# Shaping a minibinder against a probable chorismate pyruvate-lyase

A lone tryptophan sits on a strand in the binding site of this target, the probable chorismate pyruvate-lyase of Chromohalobacter salexigens. The site also includes a short helix and arginine-bearing loops. Every structure here is predicted, and every binding outcome is computed rather than measured.

Target sequence: MSPDRFPGWPHWLPIAAQRPRMSPDWWPWVASRDSLTARLRIASPRPFSVRLLTQGVTRPRLDEAQALGLPHRTHVWHREVLLRLGNASWVAARSVAPLEGLSGARLCTLGERSLGSWLFRQPNLERGPIEAIRAPAMTGLDAWRGDAGPWGRRSLLRVGRTRILVQEFFLAAMAADLSLPSR

Starting binder, with two helices: HHHHHHDDDGLTFEEIADRMYEKFLEQYRYMRKKADENDDDDDLEEELERFIEEFFRTLEEFQEWIAQ

Modelled complex:
Amino acid sequence: MSPDRFPGWPHWLPIAAQRPRMSPDWWPWVASRDSLTARLRIASPRPFSVRLLTQGVTRPRLDEAQALGLPHRTHVWHREVLLRLGNASWVAARSVAPLEGLSGARLCTLGERSLGSWLFRQPNLERGPIEAIRAPAMTGLDAWRGDAGPWGRRSLLRVGRTRILVQEFFLAAMAADLSLPSR
Amino acid sequence: HHHHHHDDDGLTFEEIADRMYEKFLEQYRYMRKKADENDDDDDLEEELERFIEEFFRTLEEFQEWIAQ
Repeated sequence: MSPDRFPGWPHWLPIAAQRPRMSPDWWPWVASRDSLTARLRIASPRPFSVRLLTQGVTRPRLDEAQALGLPHRTHVWHREVLLRLGNASWVAARSVAPLEGLSGARLCTLGERSLGSWLFRQPNLERGPIEAIRAPAMTGLDAWRGDAGPWGRRSLLRVGRTRILVQEFFLAAMAADLSLPSR
Repeated sequence: HHHHHHDDDGLTFEEIADRMYEKFLEQYRYMRKKADENDDDDDLEEELERFIEEFFRTLEEFQEWIAQ
């Protein structure tokens, strides 16, 4: 992707628009509406673990603010984790939620569990369209330890007034371990 | 603090956390608006950042106390 055409902007597109450039082996990972955690556990015999990198209040990235319909300076809650199989980091995940719509009771239950985990259990969960990005040099996750893989995905989840933008970047170690293509 | 879960009003820990957060949001909206109206005043933005950090530290301490 030429930086001269779209400097500084991530290129999130609907998955249908990315599909012609995506190998068939990646589609089930990027397009799945099922639990990513469950799929990861099935895909490897190694122990699954989650490593918290950071969480708290921050300012959203520009693309995140646009996806959430937030003003430029509005603060959000964020959480960044690595999803690991054995010692390999397979997914870097960043979740962003507007402060409006969160509650103290919900925030107090964030200890070992995430807002995303809670949201996926709710029967009235509304899931927005999945968007995908070709995993370019642009990264929002400075805590990545491995090479970026070919794909990232995101979608907006909603239950009542609670909204969370979930972003998942499939890492090079996952592609290597599962013999997935570079595209 | 041996009886934090049995406040004078009999509030649950969820209700206490929700009241704390509602007060946080009220103050946040005020400080955000004030900083936006004076967008050349970096001290207001720094004050807002400190307020946010202090609130979430307090909420984390409350969560840890409940989990004991």

## 1. Position 63

Binder Gln63, on helix 2, rests against target Cys108 and hydrogen-bonds to its backbone. What does alanine in its place do?

Result: The mutation is computed to be neutral and is not kept. Ala63 still touches Cys108, so the hydrogen bond seems dispensable.

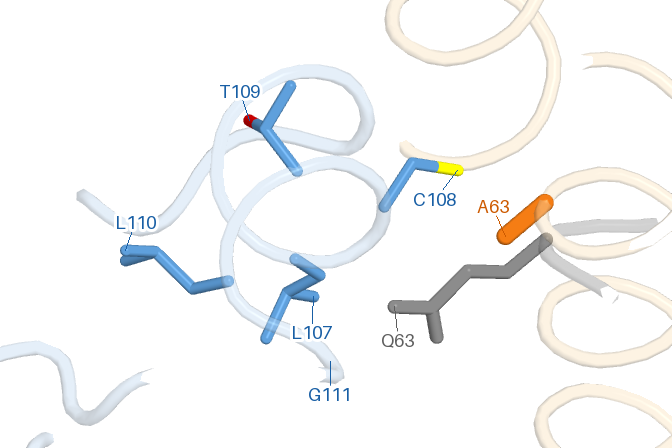
Alanine (orange) in place of Gln63 (gray), beside target Leu107 to Gly111 (blue). In every panel, a dashed line is a polar contact in that particular model; some don't hold up in repeat predictions, and the text doesn't count them.

## 2. Positions 17, 32 and 39

On helix 1, Ala17 touches target Gly104, while Arg32 bonds to the target Arg73 backbone, near positively charged Arg59. Binder loop residue Asp39 grazes Arg73. What about glutamine in place of both Ala17 and Arg32, with proline in place of Asp39?

Result: This variant is computed to be strongly unfavorable. No reliable binding arrangement emerges, so contacts cannot identify the cause.

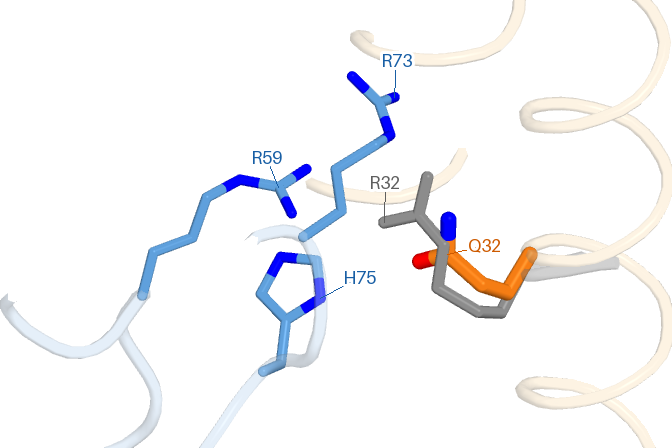
Glutamine in place of Arg32, near target Arg59, Arg73 and His75.

## 3. Positions 18 and 62

Asp18, on helix 1, hydrogen-bonds to the backbone of target Gly104 and Ala105; Phe62, on helix 2, brushes target Cys108. How do histidine in place of Asp18 and leucine in place of Phe62 fare?

Result: The pair is computed to be unfavorable. Neither new residue keeps a consistent contact. The lost backbone bonds may be responsible, though neither mutation is isolated.

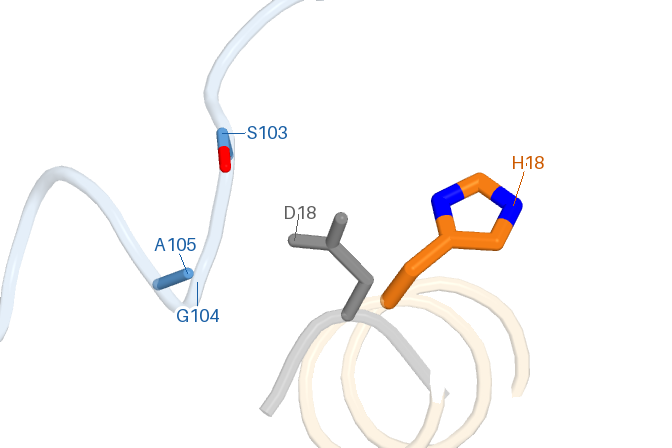
Histidine in place of Asp18, beside target Ser103 to Ala105.

## 4. Positions 32, 35 and 58

Binder Arg32 lies near two target arginines, while Ala35 (helix 1) and Thr58 (helix 2) make no lasting contact. What follows from glutamine in place of Arg32, valine in place of Ala35 and glutamate in place of Thr58?

Result: Computed to be slightly favorable, this becomes the best design so far. Gln32 only skims target Arg59, Arg73 and His75, and the other two remain unengaged. Reduced charge repulsion may contribute.

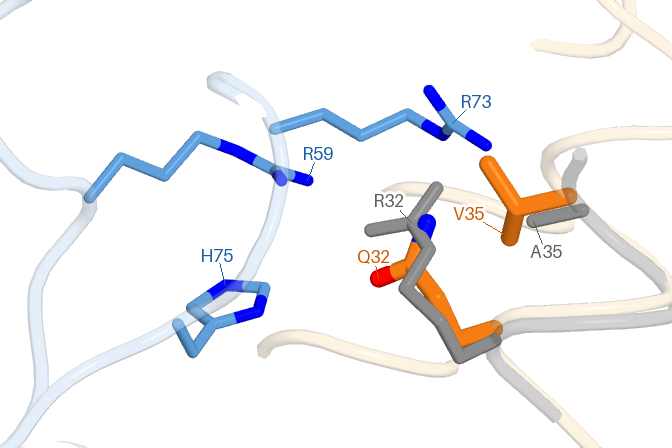
Glutamine and valine in place of Arg32 and Ala35, near target Arg59, Arg73 and His75.

## 5. Positions 18 and 28

Binder Asp18 bonds to the target backbone, and Tyr28, also on helix 1, hydrogen-bonds to target His75. What happens with phenylalanine in place of Asp18 and glutamine in place of Tyr28?

Result: The combination is computed to be highly unfavorable. The binder cannot be placed with confidence, perhaps because two sets of hydrogen bonds are disrupted together.

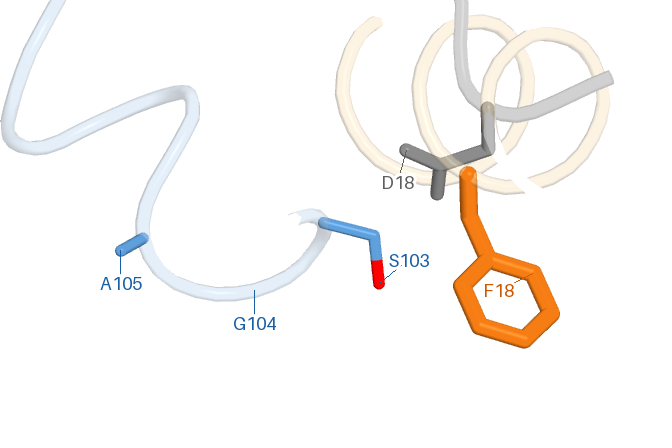
Phenylalanine in place of Asp18, beside target Ser103 to Ala105.

## 6. Positions 21 and 32

Tyr21, on helix 1, bonds to the target Leu99 backbone and lies against Leu102 to Gly104 and Leu107. Binder Gln32 makes only glancing contacts. What about leucine in place of Tyr21 and tyrosine in place of Gln32?

Result: The computed effect is negligible, and neither is kept. The binder shifts: Leu21 meets target Leu102, Gly104 and Ala105, while Tyr32 bonds to the target His72 backbone. Gains and losses may cancel.

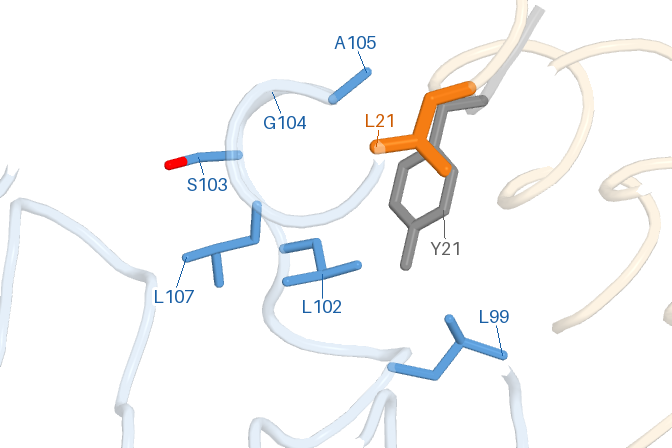
Leucine in place of Tyr21, near target Leu99, Leu102, Gly104 and Leu107.

## 7. Positions 14, 25 and 56

On helix 1, Glu14 touches target Ala105 and Leu25 touches target Leu99. On helix 2, Phe56 meets target Val57 and Trp77. How do isoleucine in place of Glu14, tyrosine in place of Leu25 and leucine in place of Phe56 fare?

Result: Together they are computed to be strongly unfavorable. Ile14 keeps its contact, Tyr25 adds target Glu100, and Leu56 trades Val57 for target Gly56. Binder Arg29 loses its salt bridge to Glu100. That loss or altered packing could be responsible.

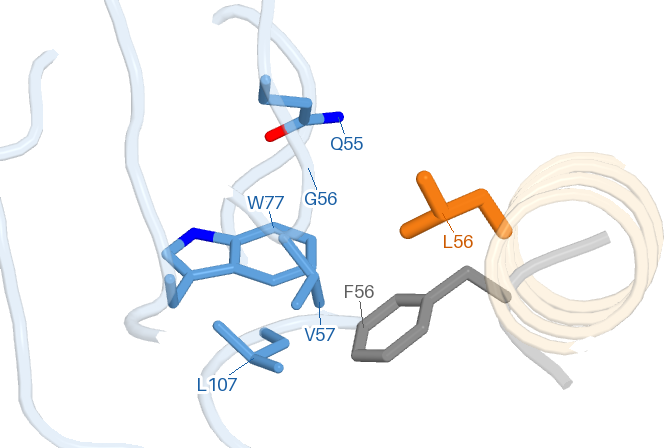
Leucine in place of Phe56, near target Gly56, Val57 and Trp77.

## 8. Positions 49 and 52

On helix 2, Glu49 forms a salt bridge with target Arg59 and a hydrogen bond with His75; Ile52 contacts target Val57 and His75. What do aspartate in place of Glu49 and valine in place of Ile52 do?

Result: The pair is computed to be favorable and carries forward. Both shorter side chains keep the same partners, so contacts do not explain the gain.

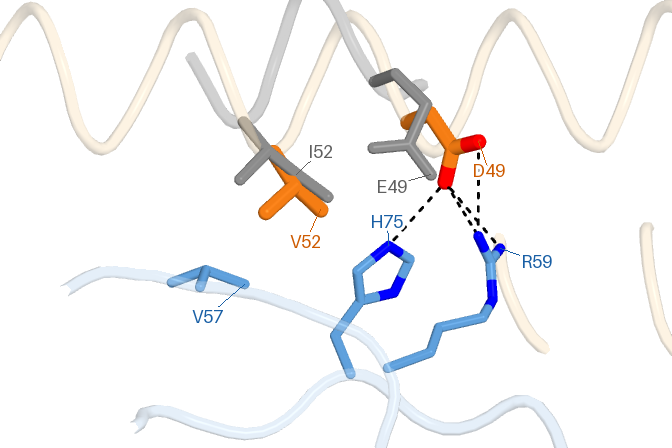
Aspartate and valine in place of Glu49 and Ile52, near target Val57, Arg59 and His75.

## 9. Position 53

Glu53, on helix 2, has no regular partner on the target. What does tyrosine in its place do?

Result: This mutation, computed to be favorable, joins the best design so far. Tyr53 rests on target Val57, plausibly burying more nonpolar surface. Binder Tyr28 and Gln32 gain hydrogen bonds to target Thr74 and Arg73, respectively.

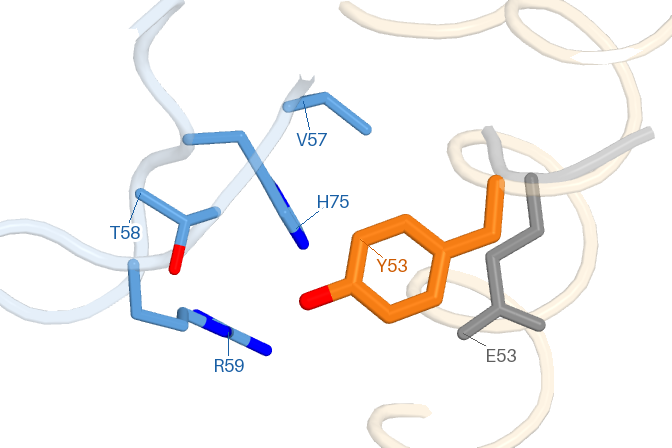
Tyrosine in place of Glu53, near target Val57, Arg59 and His75.

## 10. Position 56

Binder Phe56 now nestles among target Val57, Trp77, Leu99 and Leu107. What about leucine in its place, alone?

Result: The change is computed to be strongly unfavorable. Leu56 reaches only Val57, suggesting it is too small to span this hydrophobic patch.

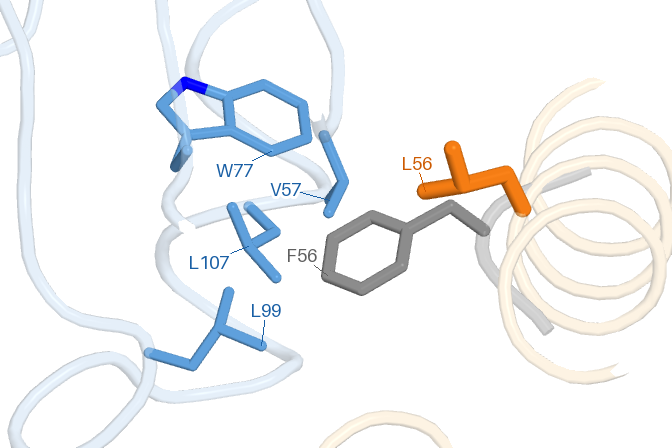
Leucine in place of Phe56, near target Val57, Trp77, Leu99 and Leu107.

## 11. Position 18

Binder Asp18 still bonds to the backbone of target Gly104 and Ala105. How does valine in its place fare?

Result: Valine is computed to be unfavorable. It touches Ala105, but its side chain cannot hydrogen-bond, which likely explains the cost.

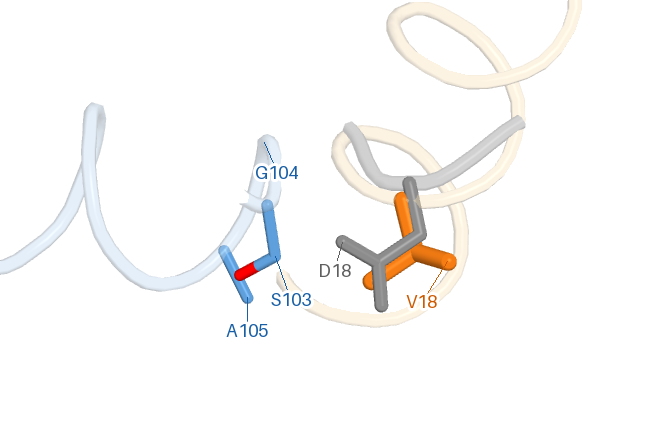
Valine in place of Asp18, beside target Ser103 to Ala105.

## 12. Position 18

What happens to those same backbone contacts with glutamine in place of binder Asp18?

Result: Glutamine is also computed to be unfavorable. It touches target Ala105 without forming either bond. Aspartate's short reach and negative charge probably suit the backbone at the start of this target helix.

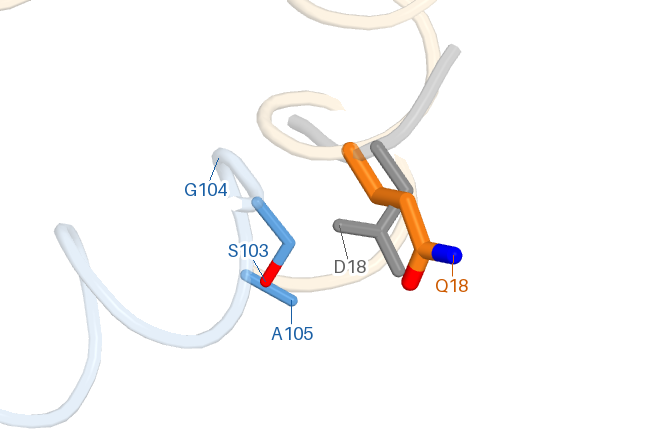
Glutamine in place of Asp18, beside target Ser103 to Ala105.

## 13. Position 56

Binder Phe56 contacts target Val57, Trp77, Leu99 and Leu107. What does methionine in its place do?

Result: The variant is computed to be unfavorable by a wide margin. Met56 retains Val57 and Trp77 but misses both leucines. A flexible chain apparently cannot stand in for the broad ring.

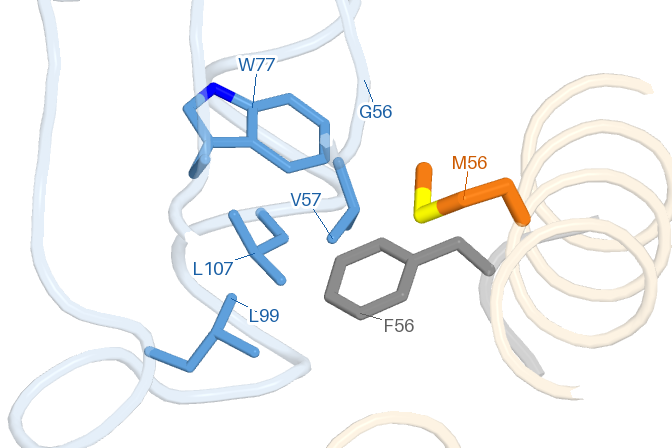
Methionine in place of Phe56, near target Val57, Trp77, Leu99 and Leu107.

## 14. Position 45

Glu45, on helix 2, forms salt bridges with target Arg59 and Arg73. What about phenylalanine in its place?

Result: The mutation is computed to be favorable and is kept. Phe45 lies against both arginines and target His75. Binder Asp36 gains contact with target Pro71, while binder Tyr28 loses its hydrogen bonds to His75. Ring packing against these flat groups may outweigh the lost salt bridges.

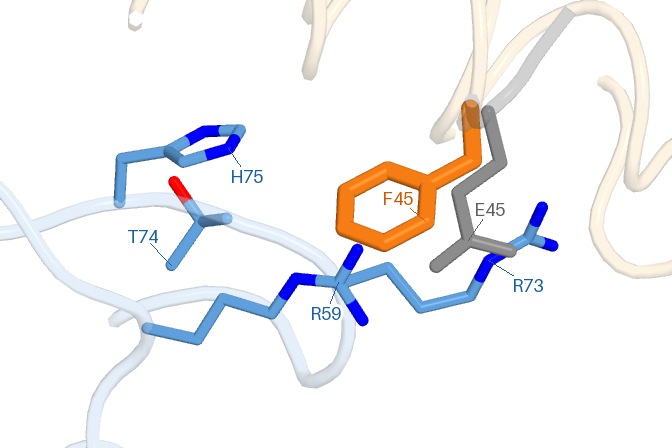
Phenylalanine in place of Glu45, near target Arg59, Arg73 and His75.

## What this target wants

Variant 14 is the overall best, computed to be far more favorable than the start. It carries Gln32, Val35, Phe45, Asp49, Val52, Tyr53 and Glu58.

Final binder: HHHHHHDDDGLTFEEIADRMYEKFLEQYRYMQKKVDENDDDDDLFEELDRFVYEFFRELEEFQEWIAQ

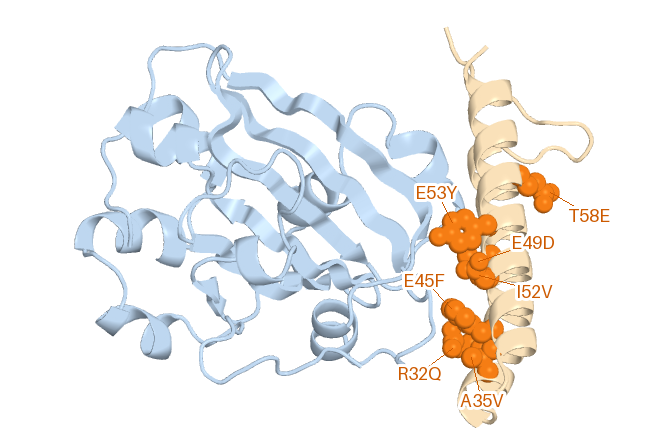
The final complex, with the target pale blue, the binder pale orange and mutated side chains as orange spheres.

The predictions favor two binder anchors: phenylalanine at 56, spanning the hydrophobic patch around target Trp77, and aspartate at 18, bonding to the backbone of target Gly104 and Ala105. They also favor aromatic rings at 53, against target Val57, and at 45, against target Arg59, Arg73 and His75. The shorter Asp49 and Val52 are supported only as a pair, and uncharged Gln32 only within a slightly favorable group.

The predictions argue against leucine or methionine at 56, and against side chains at 18 that give up the backbone hydrogen bonds.